The target is a small GTPase from Hexamita inflata.

Target sequence: MPVQLQNQLNIVILGDQQPASYVAKKLWQYSNYVGSFESVSQQYIKVKLNGEKYQLNFKKCCNSMLLQCYSNSDVVVLCYSTTEEQYQKKLINNWYSDIYYQMEGIPIVLVGVNQEQQCMDLKVQNKLQKEIYAQFFVPFLYELDNTYLMMENIVECTLKKRKCRNSRFGFTKLQ

Starting minibinder: QEFEGRTALTKVQNRVLSMDEEEYERLQKEFKKEYPNGSKDDLADFLAEYSRKEVGGVELSKEDREYLRKSIKRMFGLN

All structures and binding effects here are predictions from modelled interfaces, not measurements.

Step 1 is G5R+Q13F, made on the starting design, which is the first incumbent (the best design so far). The binder's G5 sits in the N-terminal loop and forms a backbone hydrogen bond with target K48, while Q13, in helix 1, rests against target L149. Predicted affinity is much lower. The variant has no reliable binding pose, and either of the bulkier side chains could be responsible.

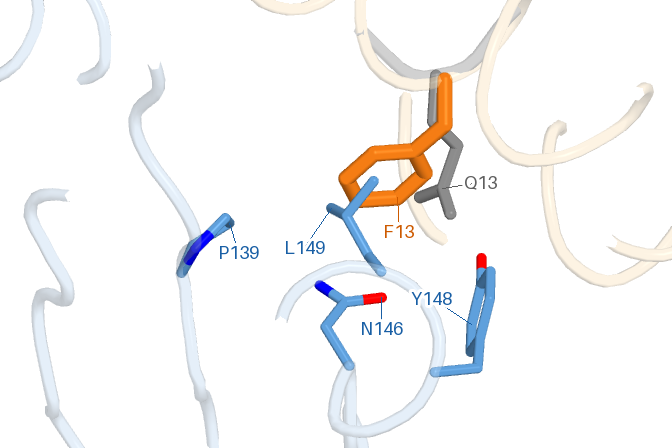
Q13F laid onto the earlier pose, with the old side chain in gray, the new one in orange and target P139, N146, Y148 and L149 in blue. Throughout, dashed lines are the polar contacts of just the one model drawn; some don't hold up in repeat predictions, and the text doesn't count them.

Step 2 tries R6F+N14L. In the binder's loop, R6 lies against target Y148 and hydrogen-bonds to E152 through its backbone. N14, in helix 1, touches target F136 and hydrogen-bonds to N153. The pair ranks far worse, with no dependable placement. Leucine cannot reproduce the asparagine's side-chain hydrogen bonding, but that cost cannot be separated from the effect of R6F.

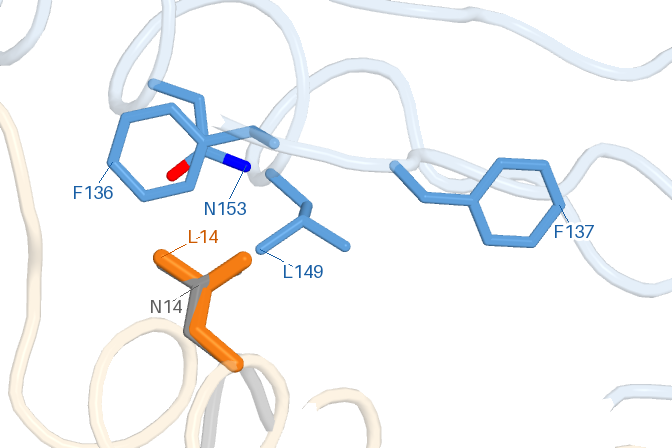
N14L overlaid on the earlier pose, near target F136, F137, L149 and N153.

Step 3 makes G5N alone, at the glycine whose backbone pairs with target K48. Predicted binding is sharply reduced, and the binder's position becomes uncertain. Since arginine here also accompanied a large drop, the loop may need glycine's small size or its unusual backbone freedom.

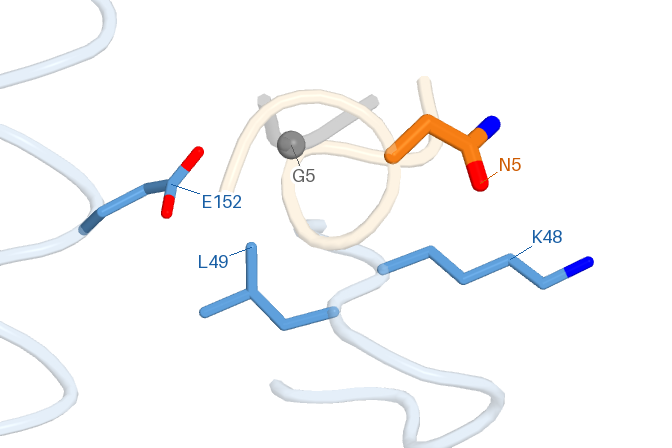
G5N on the earlier pose, beside target K48, L49 and E152.

Step 4 combines Q1K+L17M. The binder's Q1 only brushes target Y30, N32 and K46. L17, in helix 1, nestles against target L122 and P139, with a backbone hydrogen bond to N126. This variant ranks much lower and yields no trustworthy complex. A positive charge near target K46 or a poorer fit at position 17 could each contribute.

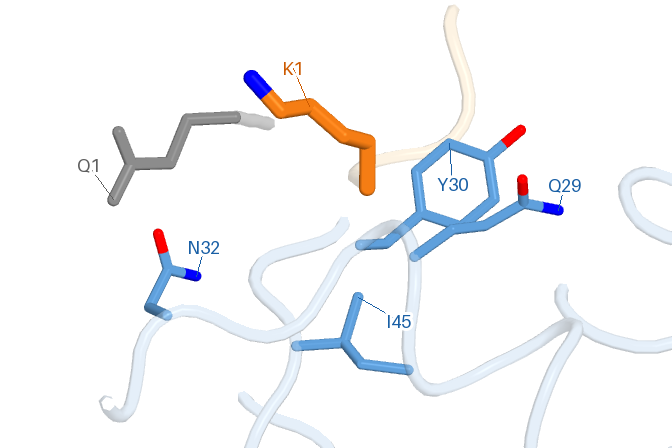
Q1K superimposed on the earlier pose, with target Q29, Y30, N32 and I45.

Step 5 is L17I+K70A, changing that same leucine along with a helix 4 lysine that hydrogen-bonds to the backbone of target E143. Predicted binding is essentially unchanged, so the incumbent stays. I17 keeps the contacts with target N126 and P139 but not L122, and A70 makes no lasting contact. Neither lost interaction seems essential, unless the two mutations offset each other.

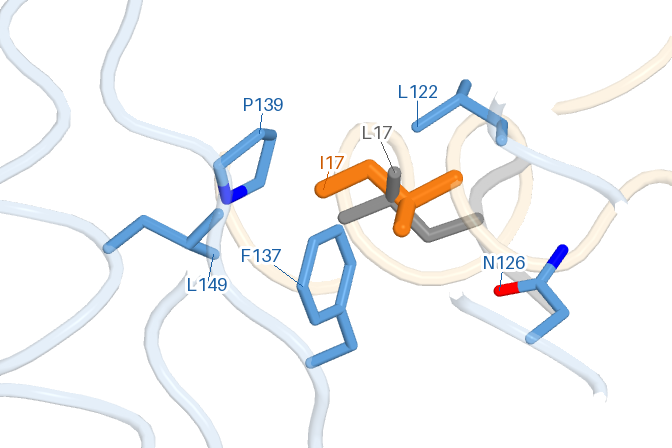
L17I among target L122, N126, F137, P139 and L149.

Step 6 introduces E2S, where the binder's glutamate lies along target K46 and K48. Predicted affinity is far lower, and no convincing pose emerges. A long acidic side chain plausibly suits these lysines, whereas serine has neither the reach nor the charge.

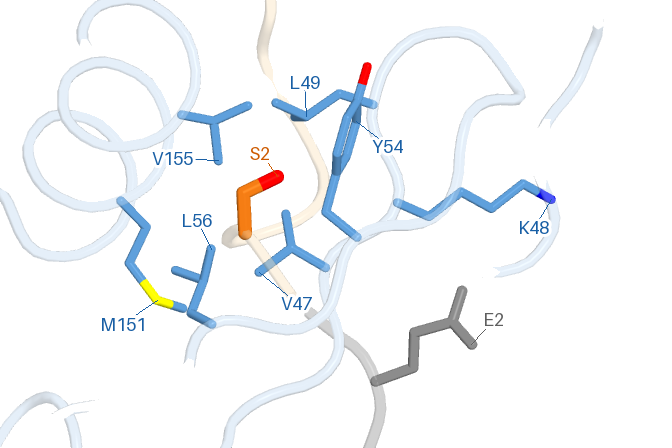
E2S placed on the earlier pose, near target residues including V47, K48, L49 and Y54.

Step 7 pairs F3E+E4D in the binder's loop. F3 sits against target Y30, V47, Y148 and M151 and makes backbone hydrogen bonds with K46 and K48, while E4 merely grazes K48. The design ranks far worse and cannot be placed with confidence. Putting a charge into a hydrophobic patch is a likely cost, though E4D may matter too.

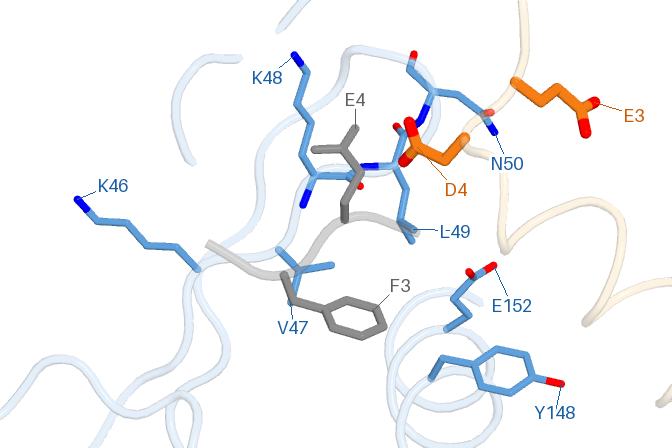
F3E+E4D on the earlier pose, with target K46 through N50, Y148 and E152.

Step 8 takes E4D by itself, shortening the side chain that skims target K48. Predicted binding is again greatly reduced, with no settled pose. So slight a contact does not explain this, though aspartate may favor a different loop shape. It also means the previous drop cannot be pinned on F3E.

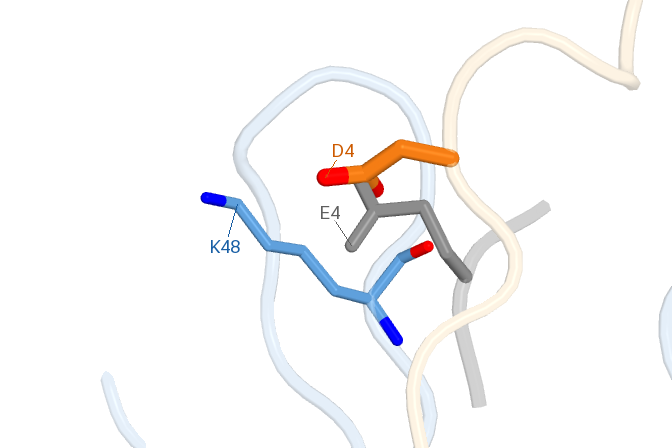
E4D overlaid on the earlier pose, next to target K48.

Step 9 is M19I, in the loop after the binder's helix 1, where the backbone hydrogen-bonds to target N126. It ranks higher and becomes the incumbent. I19 keeps that bond. Elsewhere, binder R74 gains a hydrogen bond to the backbone of target E143, and L17 loses touch with L122. The isoleucine adds no target contact of its own, so the benefit may be indirect, perhaps from a branched side chain steadying the loop.

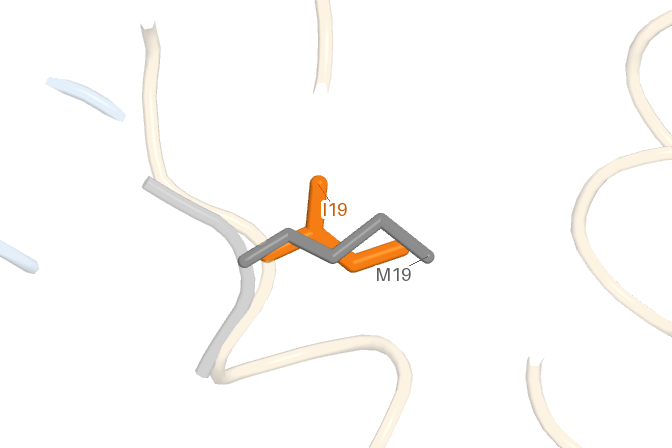
M19I, with no target residue close enough to be drawn.

Step 10 makes L17V on the new incumbent, in which this leucine leans on target P139. Predicted affinity is much lower, and the binding mode is unresolved. Isoleucine was tolerated in an earlier background, so branching near the backbone is probably not the problem. Valine may simply be too short.

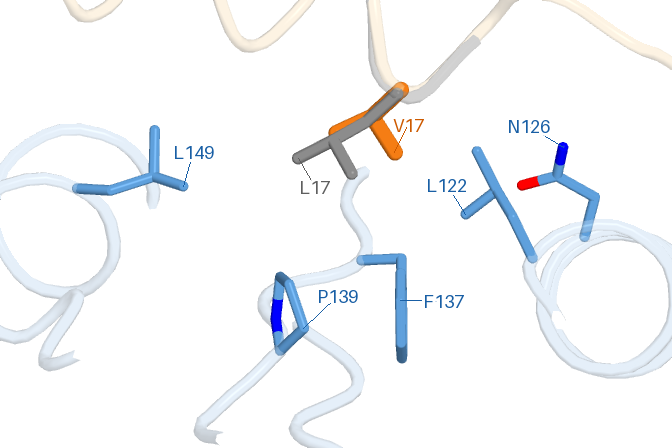
L17V on the earlier pose, facing target L122, N126, F137, P139 and L149.

Step 11 tests F3R+L17D. The binder's F3 still occupies the patch of target Y30, V47, Y148 and M151, and L17 meets P139. The combination ranks far lower, without a credible pose. Both mutations put charges against nonpolar surface, where shedding water is costly, and either might be enough.

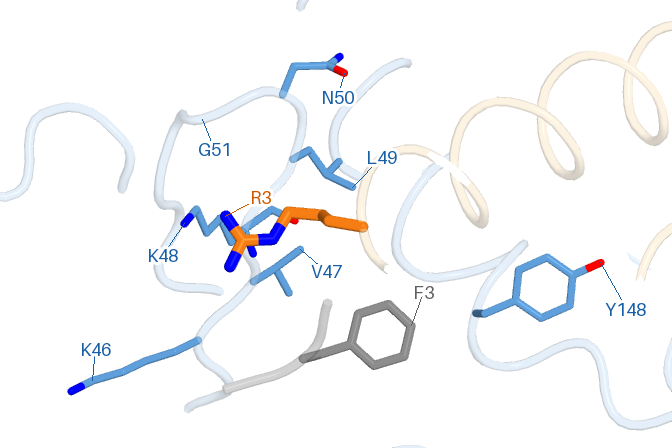
F3R laid onto the earlier pose, near target K46 through G51 and Y148.

Step 12 is R6L, replacing the arginine that touches target Y148 and bonds to E152 through its backbone. Predicted binding is heavily reduced, and the model finds no firm placement. Phenylalanine here was also part of a large drop, so branched or ring-shaped side chains may fit less well than a long, flexible one.

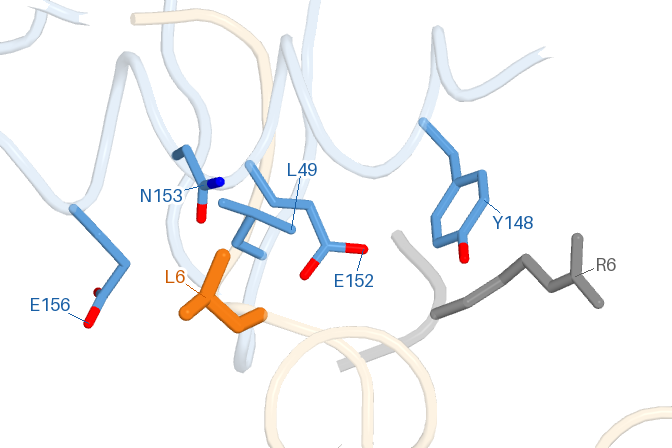
R6L superimposed on the earlier pose, with target L49, Y148, E152, N153 and E156.

Step 13 brings T7S+R74L. In the incumbent, the loop residue T7 only lightly contacts target L49, N50 and E152. R74, in helix 4, lies against target Q118 and E143, hydrogen-bonds to the backbones of Y142 and E143, and forms a salt bridge with E143. Predicted affinity is much higher, and both mutations are carried forward.

S7 now hydrogen-bonds to target N50 and L74 settles against L141 and E143, while binder Q13 loses a hydrogen bond to N146. Exposed salt bridges often contribute little because water competes for the charges, so covering L141 may be the better trade. The serine could equally account for the gain.

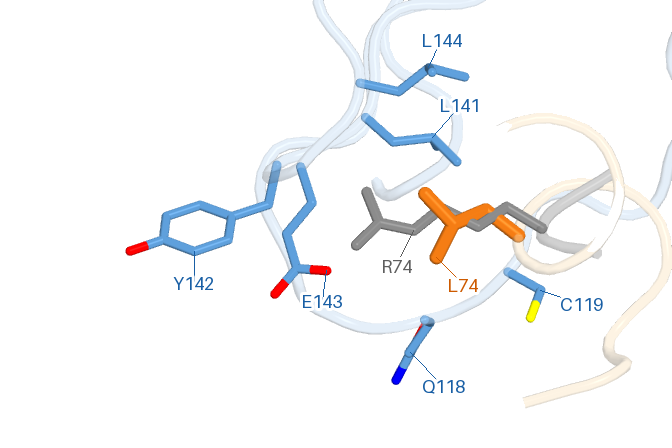
R74L beside target Q118, C119 and L141 through L144.

Step 14 tries T10Y in helix 1, where the threonine fits against target L149 and E152 and hydrogen-bonds to E152. It ranks far worse. The tyrosine touches target Y148, L149 and E152, but the hydrogen bond is gone. The binder also loses the backbone bonds from F3 to target K46 and from R6 to E152, along with L9's contact with Y148. The ring probably crowds a spot suited to a small hydroxyl-bearing side chain.

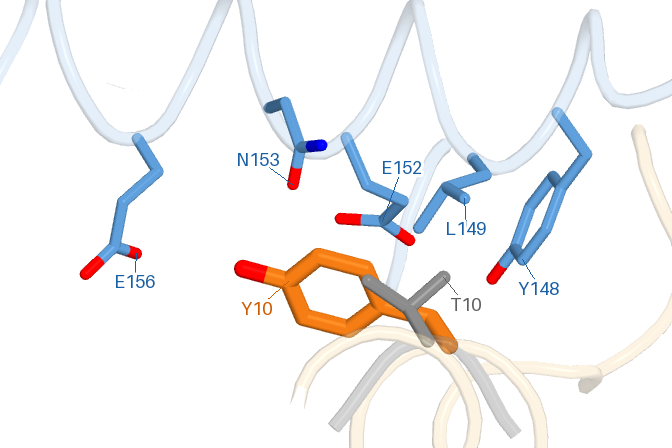
T10Y against target Y148, L149, E152, N153 and E156.

Step 15 is R6M+S71M. The binder's R6 still contacts target Y148 and, through its backbone, E152, while S71 in helix 4 touches L144. Predicted binding is improved, making this the incumbent.

M6 lies against target E156, and M71 against L144. Binder S7 gains a hydrogen bond to target E152, Q13 regains its bond to N146, and M75 reaches M120. Meanwhile F3 leaves target Y30 and V47 and loses its backbone bond with K46, which suggests the loop has shifted. Methionine may succeed arginine more easily than leucine did because it is unbranched, and M71 offers L144 more nonpolar surface than serine. Neither mutation is tested alone, however, and the background has changed since R6L.

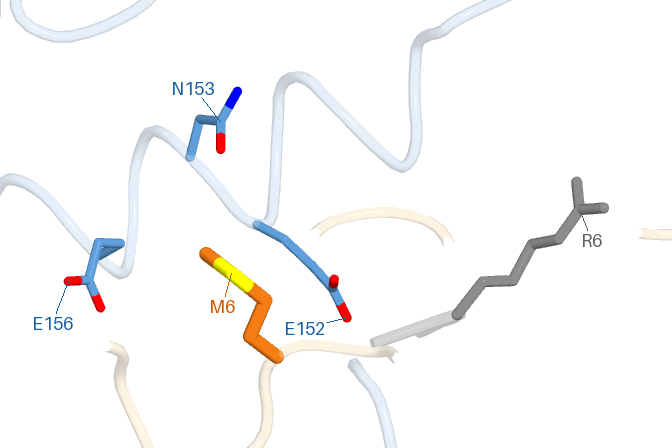
R6M near target E152, N153 and E156, with the old binder laid onto the new pose.

Step 16 makes L74Y, at a leucine now resting on target L141 and L144. It ranks about level, and the leucine is kept. The tyrosine preserves that packing, reaches target Q118, hydrogen-bonds to E143 and makes a backbone bond with M120. These additions bring no clear predicted gain, perhaps because the hydrophobic contact that both residues provide matters most.

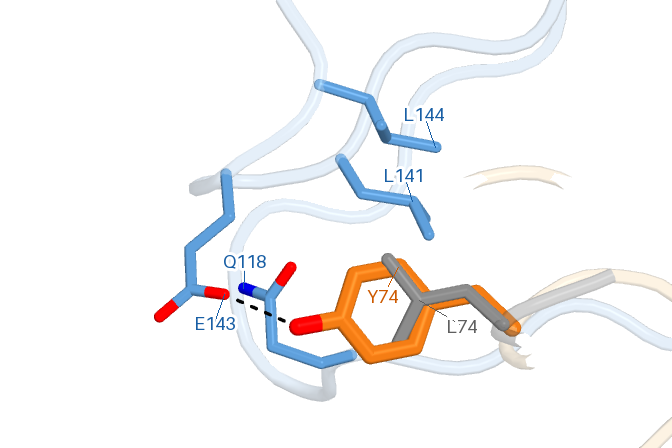
L74Y with target Q118, L141, E143 and L144.

Step 17 combines E2D+M75H. By now the binder's E2 has no persistent target contact, whereas M75, in helix 4, lies across target M120, L122 and P139. Predicted affinity is lower. D2 just grazes target E156, and H75 only skims the methionine's former partners and their neighbors. Binder Y24 picks up target L122 and L74 picks up E143, but the I19 bond to N126, the D20 salt bridge with K130 and the E21 contact with K123 disappear. The more polar histidine probably fills this hydrophobic patch poorly, though E2D may share the blame.

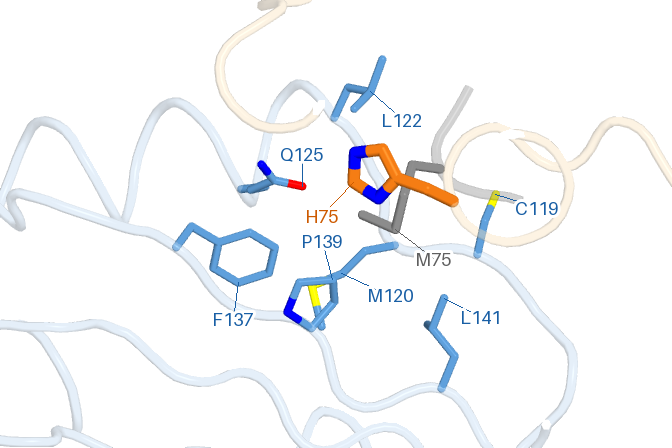
M75H among target C119, M120, L122, Q125, F137, P139 and L141.

The best design overall comes from step 15 and carries R6M+T7S+M19I+S71M+R74L. It ranks far better than the start, and its interface is predicted with confidence.

Final sequence: QEFEGMSALTKVQNRVLSIDEEEYERLQKEFKKEYPNGSKDDLADFLAEYSRKEVGGVELSKEDREYLRKMIKLMFGLN

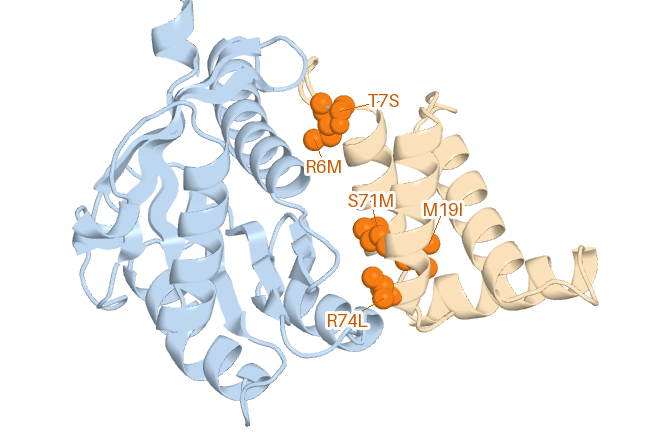
The final complex, with the target in pale blue, the binder in pale orange and the side chains that differ from the start as orange spheres.

For this target, the predictions favor hydrophobic coverage of M120, L122, P139, L141 and L144. The binder supplies it from helix 4 through Y67, M71, L74, M75 and F76, with tyrosine serving about as well at 74. Its position 17 also meets P139 and appears to need a side chain the size of leucine or isoleucine. Isoleucine is preferred over methionine at 19, where the backbone bonds to target N126.

Along the target helix bearing L149, E152 and N153, the modelled interface uses compact polar residues: binder S7 and T10 bond to E152, N14 to N153, and Q13 to nearby N146. Only T10 among these is changed alone. In the N-terminal loop, the predictions favor keeping E4 and G5, with a long unbranched residue at 6 and probably a nonpolar one at 3, where phenylalanine ends up against target E152, V155, E156 and L159.

The predictions argue against a large ring at binder position 10, valine at 17 and leucine at 6, and less cleanly against charged or polar residues at 3, 17 and 75. They also advise caution with the N-terminal loop, where even E2S or E4D alone sharply lowers predicted binding in the starting design.